# Side-chain swaps in a minibinder against a DUF7684 protein

The target was a DUF7684 domain-containing protein from a Bacteroidales bacterium, possibly just one domain of it. All structures here were computed, and outcomes reflect predicted interface scores rather than measured affinities.

Target sequence: MEKLGYINEREVLYQKHDLEINWSEFLPDSNWLFVGLVESDNSNILDEIARKMIDKNGCYACCIGTFGEKMHDLIDENLVIRETEIEKLHLPNHQVMTTWHKDIPDGLWFASYSAFHETELIEKIFCLDIGEDSKKVEIIELIDKFNKGFIPEDE

Starting design: RDKAERKKEMLEKNMERAFESFMKRLEKLVEKYVERGLDLEDLHDKIEEWIERFLKAFEKALEKFGGDEEPFLKKLKKIKFTLRDLVEEYLDR

The predicted pose of the binder on its target:
């Protein structure tokens, strides 16, 4: 897990998804936002990621990319299942909010400036890179651009 | 357009995006309650709770941006009413 910088007083953390790395063990139990960079459609992997982010009390999920909406829906489905199941799976004490976005500038700007939570102070943005091509360099460039006042184009 | 105005416009559009995402989740909750035959009065109470928590998050966003909250509150009330109508439709099935 790498520290890439800060945007809007929120620390940007990065990890390329790797089955051998349990990224959730390096995150706090509160005050963090999940950013998924989802370019792979492996349902088992995405479902595991959804469960981990919920188990670690992520308060917001901003799901980006080709399969961003699918990731968003999986997180929502997992939350609804936990809300309605008898087995009493872990359910965070706060509402987990979710969004999806077409591209990284749009989604990271949302996570940095638009995402607010009823009870959590969002101190950390954790970016999970789910796909073949690394998006790390693009995120580093966007951190610099956002801190210089760049606002993504809406259309 | 100056950057402050453009930033406000983007924040307002992002509020709409968050509402859309929230409505999608509420639909999933209703579907699950119906699918499993769960207590629909409990569903109603749950939806009210989720709406109130969602609104608190957006009140915090408005505090940070310093905007006029009246237009957003009107929109939030309309969405809340729409969600209640959807629940009533499912309950009549």
């Amino acid at each position: 897990m790498e520290k890439l910088g800060y945007i809007n007083e929120r620390e940007v953390l990065y990890q390329k998804h790797d089955l051998e790395i349990n990224w959730s063990e390096f995150l706090p139990d509160s005050n963090w936002l999940f950013v998924g960079l989802v370019e792979s459609d492996n349902s088992n992997i995405l479902d595991e990621i959804a469960r981990k982010m919920i188990d670690k009390n992520g308060c917001y999920a901003c799901c980006i990319g080709t399969f961003g909406e699918k990731m968003h829906d999986l997180i929502d489905e997992n939350l609804v299942i936990r809300e309605t199941e008898i087995e009493k799976l872990h359910l965070p004490n706060h509402q987990v909010m979710t969004t999806w976005h077409k591209d990284i500038p749009d989604g990271l700007w949302f996570a940095s400036y638009s995402a607010f939570h009823e009870t959590e102070l969002i101190e950390k943005i954790f970016c999970l890179d789910i796909g073949e091509d690394s998006k790390k360099v693009e995120i580093i460039e966007l951190i610099d651009k956002f801190n210089k006042g760049f606002i993504p184009e809406d259309e | 357009r100056d950057k402050a105005e453009r930033k406000k416009e983007m924040l307002e559009k992002n509020m709409e995006r968050a509402f859309e995402s929230f409505m999608k989740r509420l639909e999933k909750l209703v579907e699950k309650y119906v699918e499993r035959g769960l207590d629909l009065e409990d569903l109603h109470d749950k939806i009210e709770e989720w709406i109130e928590r969602f609104l608190k998050a957006f009140e915090k966003a408005l505090e940070k941006f310093g905007g006029d909250e009246e237009p957003f509150l009107k929109k939030l009330k309309k969405i809340k009413f729409t969600l209640r109508d959807l629940v009533e439709e499912y309950l009549d099935r």

The 93-residue binder lay against the target with two helices. Helix 1 ran from the target's Trp109 and Ile151, past the strand bearing Thr98, to an acidic helix carrying Asp73, Asp76 and Glu83. Helix 2 covered the target's Gln95, Met97 and the loop from Phe116 to Glu118. Each mutant was built on and compared with the reference, the best design so far, initially this one.

## 1. A18T/K28G/A57L

The binder's Ala18 grazed the target's Phe110, Lys28 formed a salt bridge with Asp73, and Ala57 rested on Met97 and His117. The mutant scored below the reference. Thr18 added little, Leu57 met the target's Met97 and Phe116, and Gly28 lost the bridge. Glycine may also have loosened helix 1, though no swap was isolated.

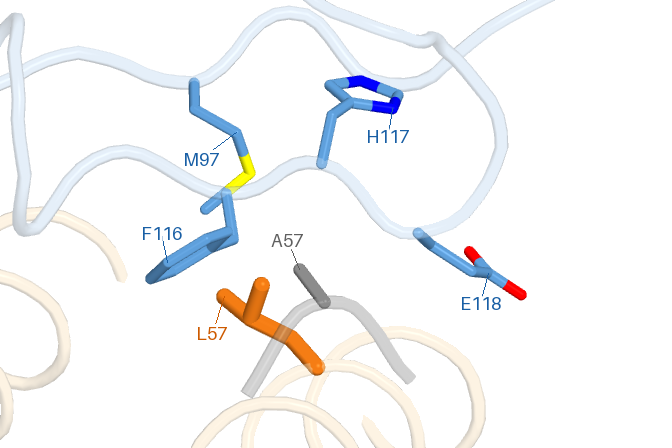
A57L beside target Met97, Phe116 and His117, with the old side chain gray, the new one orange and target residues blue. The close-ups each come from a single predicted structure, whose polar contacts are dashed; some don't hold up in repeat predictions, and the text doesn't count them.

## 2. R6Q/K7R/E20D

In helix 1, Arg6 hydrogen-bonded to the target's Ile151 backbone, Lys7 lay against Trp109 and Ile151, and Glu20 touched Trp100. Predicted binding was unchanged. Gln6 lost the hydrogen bond and Asp20 fell out of contact, while Arg7 additionally reached the target's Tyr113. These exchanges were probably minor or offsetting.

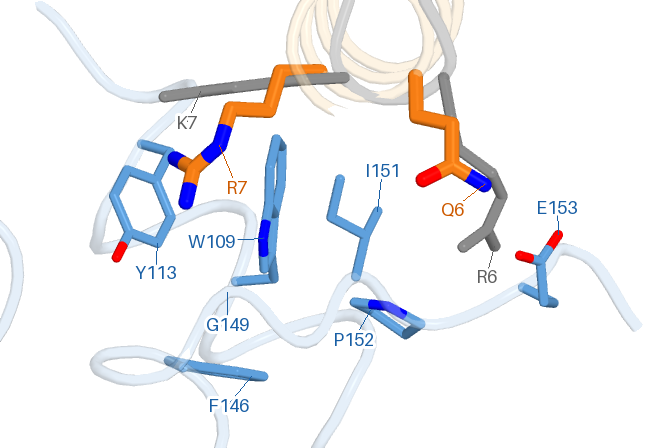
R6Q and K7R near target Trp109, Tyr113 and Ile151.

## 3. A57Q

Ala57, on the binder's second helix, sat against the target's Met97 and His117. With glutamine there, the design scored level with the reference. Gln57 hydrogen-bonded to the target's Phe116 backbone, but the binder's Lys60 lost its bonds to the same loop, suggesting an even trade.

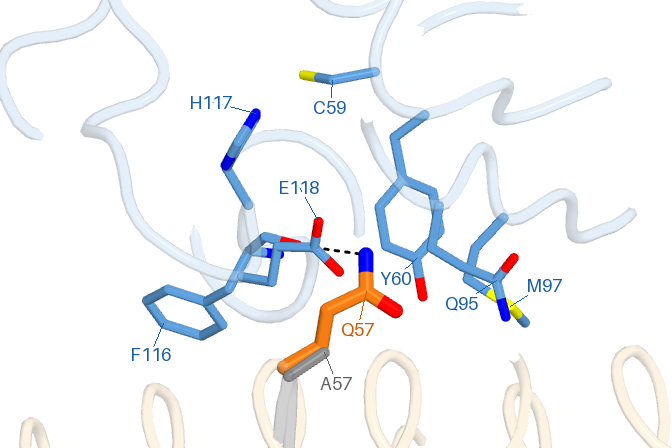
A57Q among target Met97, Phe116, His117 and Glu118.

## 4. N14Y/R25N/K64R

The binder's Asn14 lay on the target's Phe110 and hydrogen-bonded to Ser114. Its Arg25 linked the target's Asp76, Val96 and Thr98, and its Lys64 touched Phe116. The result was a large predicted loss. The complex could not be modelled reliably, so no new contacts could be read. Tyrosine may have been too bulky for position 14, but that remained a guess.

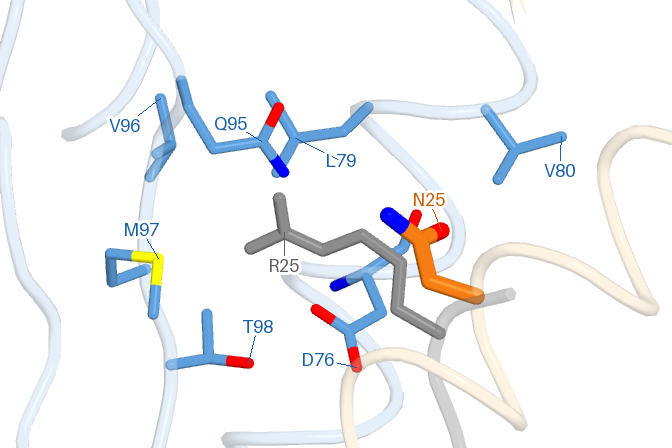
R25N with target Asp76, Val96 and Thr98.

## 5. R17K/R25H/K60H

Three basic binder residues were replaced: Arg17, which bonded to the target's His101 and Asp106; Arg25, paired with Asp76; and Lys60, which bonded to the His117 and Glu118 backbone. The score held steady. Lys17 found the target's Trp100 backbone, His25 hydrogen-bonded to Asp76 and Glu83, and His60 leaned on Phe116. The new contacts plausibly compensated for the lost salt bridges.

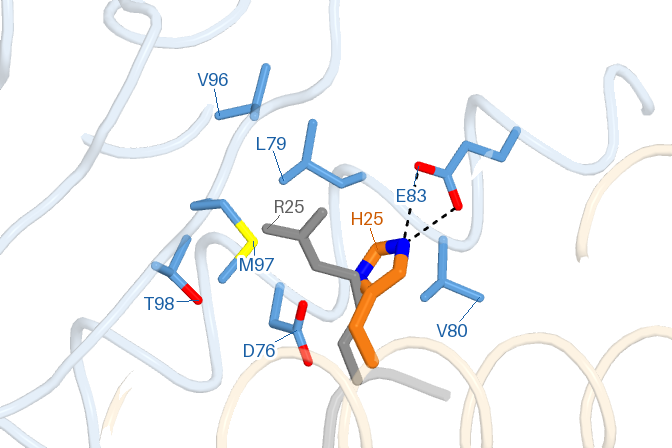
R25H facing target Asp76, Glu83 and Thr98.

## 6. W50K

The binder's Trp50, in helix 2, lay against the target's Glu83 and made a backbone hydrogen bond with Gln95. Lysine proved superior by the score, and the mutant became the reference. Lys50 kept that bond, pressed against Gln95 and took over the salt bridge to Glu83 from the binder's Lys46. A flexible cation probably suited this acidic spot better than a bulky ring.

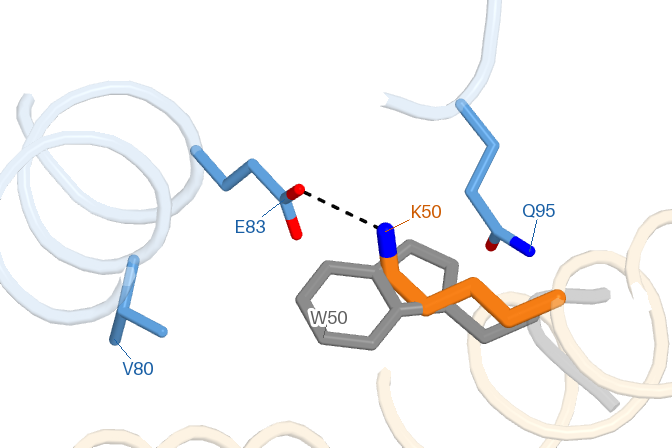
W50K next to target Val80, Glu83 and Gln95.

## 7. N14E/Y33Q/F54W

The binder's Asn14 hydrogen-bonded to the target's Ser114, while Tyr33 touched Thr84 and Phe54 covered Met97. Predicted binding was sharply reduced. Gln33 and Trp54 kept their partners, but Glu14 lost the hydrogen bond and brought a negative charge close to the target's Asp106. Repulsion was a likely cause, and both mutants altering position 14 had fared badly, although each carried other swaps.

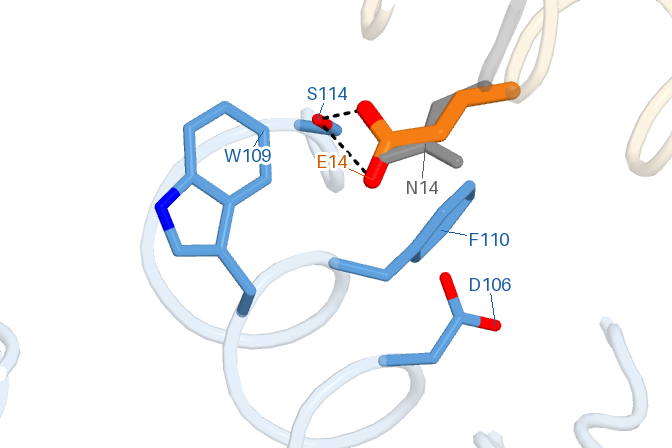
N14E near target Asp106, Phe110 and Ser114.

## 8. L11P/K32F/K60E

The binder's Leu11 touched the target's Trp109, Lys32 lay across Val80 and Thr84, and Lys60 bonded to the His117 and Glu118 backbone. This mutant scored far below the reference. Phe32 gained the target's Ile81 and Ile86, but Pro11 lost contact and Glu60 only skimmed the loop. Proline probably disrupted helix 1, and glutamate may have been unwelcome beside the target's Glu118.

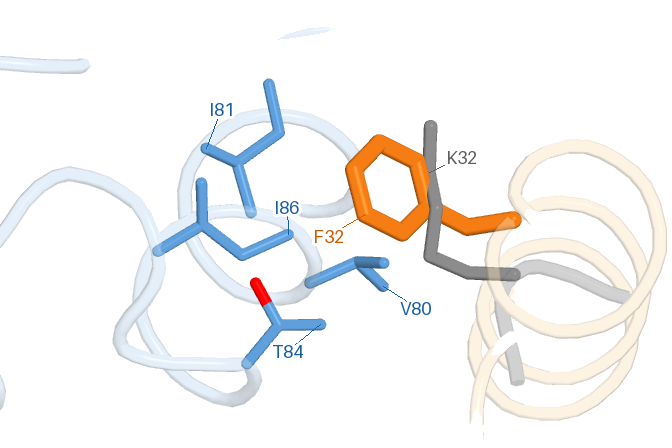
K32F against target Val80, Ile81, Thr84 and Ile86.

## 9. M10K/A61H/L73D

The binder's Met10 nestled against the target's Trp109, Ile151 and Pro152, and Ala61 touched Phe116. Leu73, in the binder's third helix, had no stable target partner. There was no clear predicted gain or loss. Lys10 formed salt bridges with the target's Asp106 and Asp154, His61 added Ser114, and the binder's Asp73 stayed off the interface. The bridges may merely have repaid the cost of taking charges out of water.

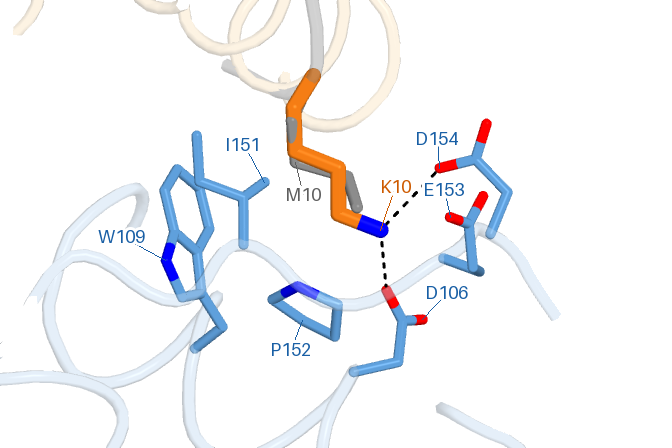
M10K among target Asp106, Trp109, Ile151 and Asp154.

## 10. M10K/R25S/K28L

Along helix 1, Met10 occupied the target's Trp109 patch, while Arg25 and Lys28 paired with its Asp76 and Asp73, respectively. The mutant scored alongside the reference. Lys10 again bridged the target's two aspartates, Ser25 hydrogen-bonded to Asp76 and Thr98, and Leu28 lay on Asp76, Glu77 and Val80. Neither original salt bridge seemed essential, at least in this combination.

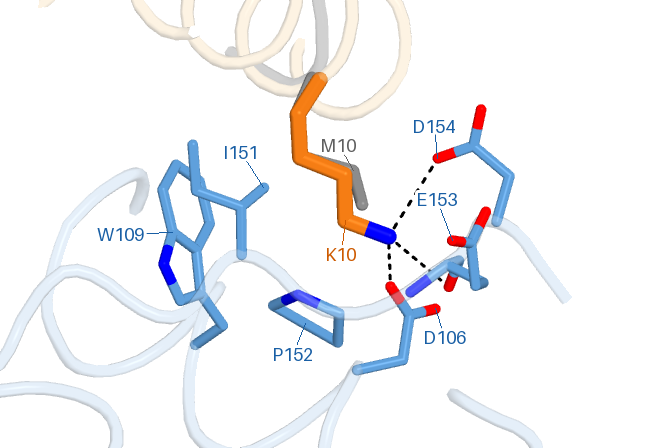
M10K with target Asp106, Trp109, Glu153 and Asp154.

## 11. R53K

The binder's Arg53 formed a salt bridge with the target's Glu118 and a hydrogen bond to the Asn93 backbone. Predicted binding stayed much the same. Lys53 lost both while still touching the target's Gln95 and Glu118, which implied that those polar links contributed little.

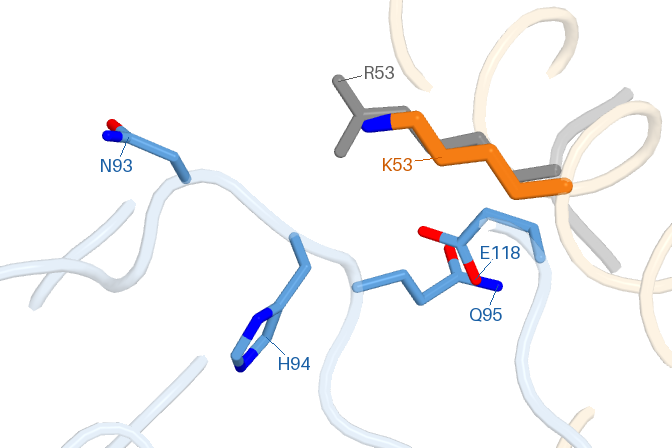
R53K beside target Asn93, Gln95 and Glu118.

## 12. R53G/A61H/F65Y

In helix 2, Arg53 reached the target's Asn93, Gln95 and Glu118, Ala61 touched Phe116, and Phe65 lay against Tyr113 and Phe116. The combination brought a predicted gain and became the reference.

Gly53 nearly left the interface, and His61 stayed on the target's Phe116. Tyr65 kept its aromatic neighbors and added a hydrogen bond to the target's Tyr113 backbone, while the binder's Lys64 gained one to Asn8. The tyrosine hydroxyl was an attractive explanation, since A61H had already appeared in a neutral mutant, but no swap could be credited alone.

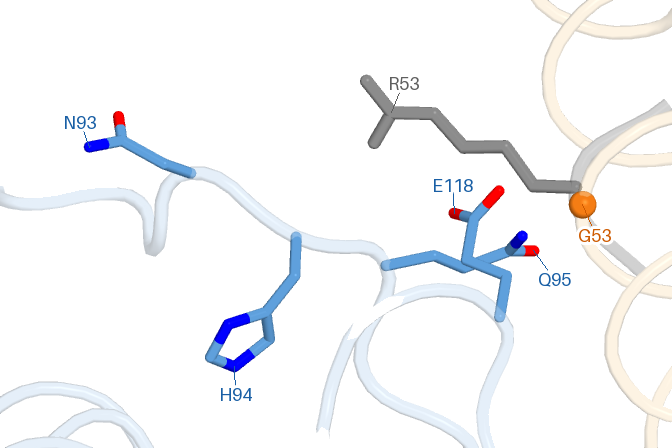
R53G near target Asn93, Gln95 and Glu118.

## 13. A18G/K32R/K50I

The binder's Ala18 now rested on the target's Phe110, Lys32 on Val80 and Thr84, and Lys50 paired with Glu83. This mutant was inferior by the score. Arg32 gained bonds to the target's Thr84 and Glu85, but Gly18 left Phe110 and Ile50 lost the salt bridge. Losing that charge fitted the earlier W50K result, though glycine in helix 1 may have contributed.

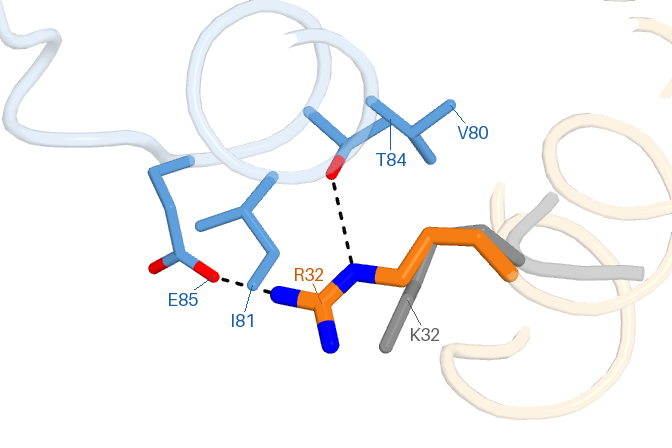
K32R alongside target Val80, Thr84 and Glu85.

## 14. L11Q

The binder's Leu11 touched only the target's Trp109. Glutamine left predicted binding unchanged. Gln11 kept that contact and hydrogen-bonded to the target's Ser114 and Tyr113 backbone, perhaps just replacing bonds to water. Leucine itself thus seemed dispensable here.

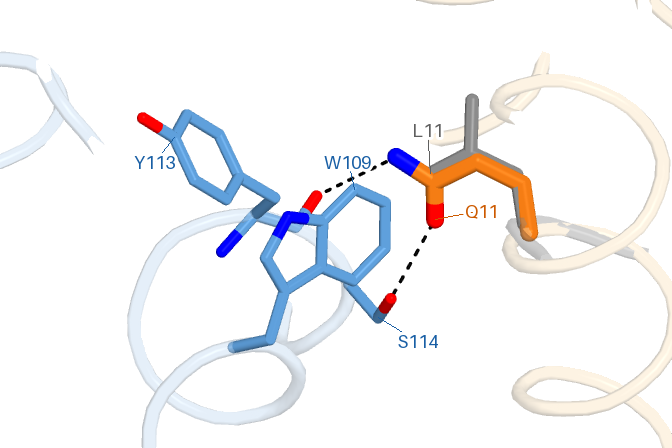
L11Q by target Trp109, Tyr113 and Ser114.

## 15. R25S

Midway along helix 1, Arg25 formed a salt bridge with the target's Asp76 and hydrogen bonds with Thr98 and the Val96 backbone. Serine scored about equally. Ser25 still bonded to the target's Asp76 and Thr98, so hydrogen bonding apparently sufficed without the charge.

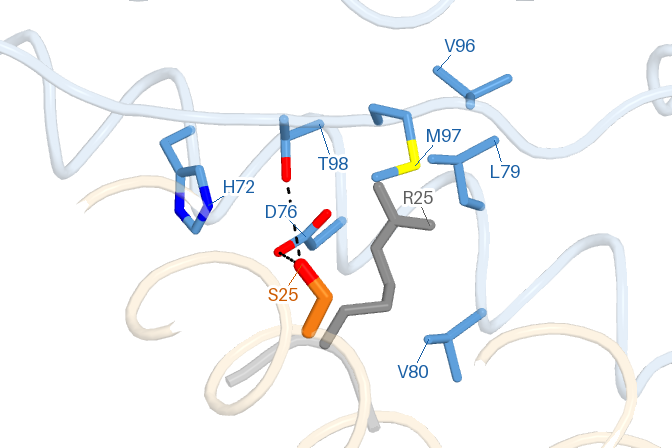
R25S with target Asp76, Val96 and Thr98.

## 16. L11Q/S21A/K32A

The binder's Leu11 touched the target's Trp109, Ser21 hydrogen-bonded to the Thr98 backbone, and Lys32 covered Val80 and Thr84. The score hardly moved. Gln11 repeated its hydrogen bonds, Ala21 exchanged its bond for close contact with the target's Thr99 and Trp100, and Ala32 largely withdrew. Small size may have mattered more than the hydroxyl at position 21.

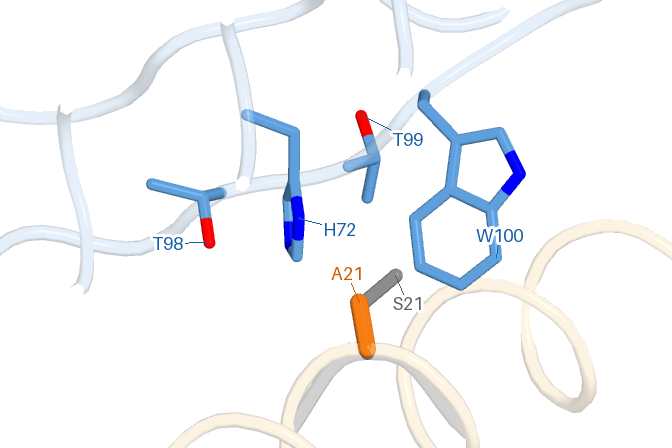
S21A against target Thr98, Thr99 and Trp100.

## 17. L11Q/S21A/R36V

The binder's Leu11 and Ser21, facing the target's Trp109 and Thr98, were swapped along with Arg36, which bonded to the Thr84 backbone. The mutant matched the reference by the score. Gln11 bonded as before, Ala21 sat on the target's Thr99, and Val36 met Ile86. This end of helix 1 appeared tolerant.

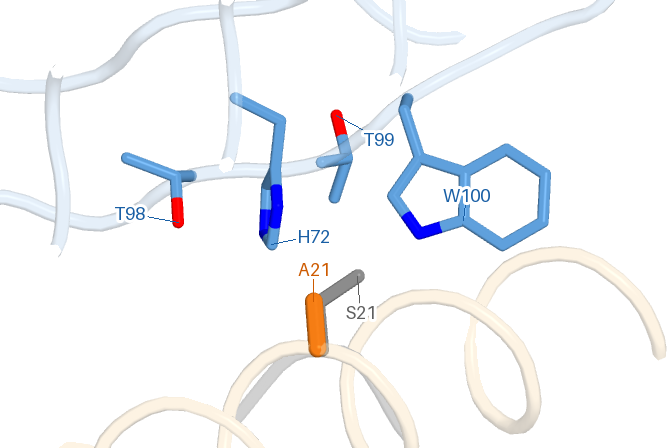
S21A near target His72, Thr98 and Thr99.

## 18. K3S

Near the binder's N-terminus, Lys3 brushed the target's Lys148, Gly149 and Ile151. Predicted binding was essentially unaffected. Ser3 only grazed the target's Ile151, consistent with a position at the fringe of the site.

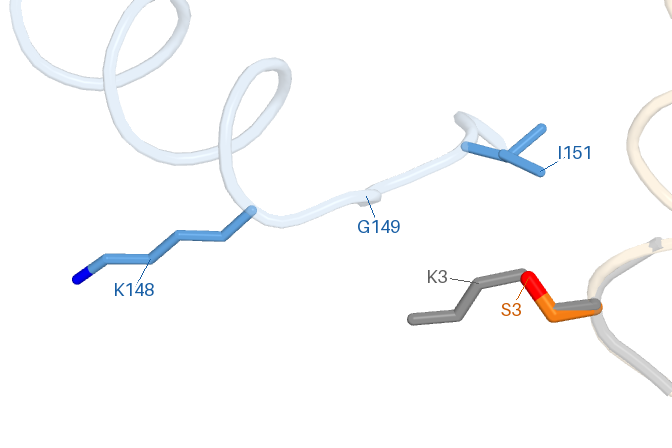
K3S near target Lys148, Gly149 and Ile151.

## The best design and what the target favors

Mutant 12 was the best overall. It carried W50K/R53G/A61H/F65Y, scored above the starting design and had a confidently predicted interface.

Final design: RDKAERKKEMLEKNMERAFESFMKRLEKLVEKYVERGLDLEDLHDKIEEKIEGFLKAFEKHLEKYGGDEEPFLKKLKKIKFTLRDLVEEYLDR

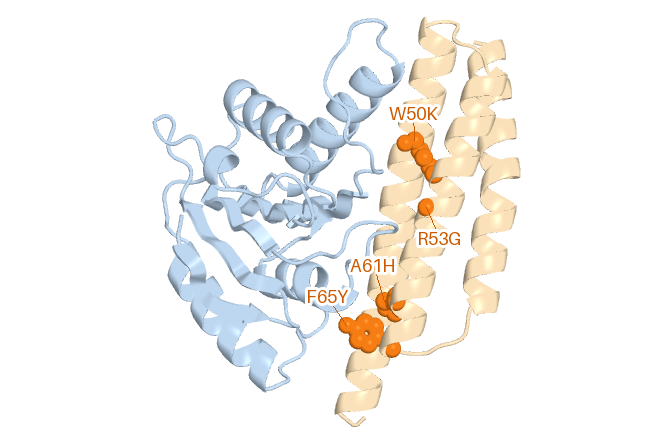
The final complex, with the target pale blue, the binder pale orange and side chains that differ from the start as orange spheres.

The predictions favor lysine at binder position 50, opposite the target's Glu83, the only gain traced to a single swap. They also favor Tyr65 against the target's Tyr113 and Phe116, together with His61 and Gly53, a set that scored higher as a group. On helix 1, they support keeping the neutral, polar Asn14 by the target's Phe110 and Ser114, small residues at 18 and 21, and a hydrogen-bonding side chain at 25 for Asp76 and Thr98. Position 10 accepted methionine or lysine, both long enough to lie on the target's Trp109 and Ile151. Binder positions 3, 11, 32, 36 and 57 allowed some variation without predicted benefit.

The warnings all came from combined swaps and are less certain. The predictions argue against a bulky or acidic residue at binder position 14, glutamate at 60, loss of the positive charge at 50, and proline or glycine within helix 1.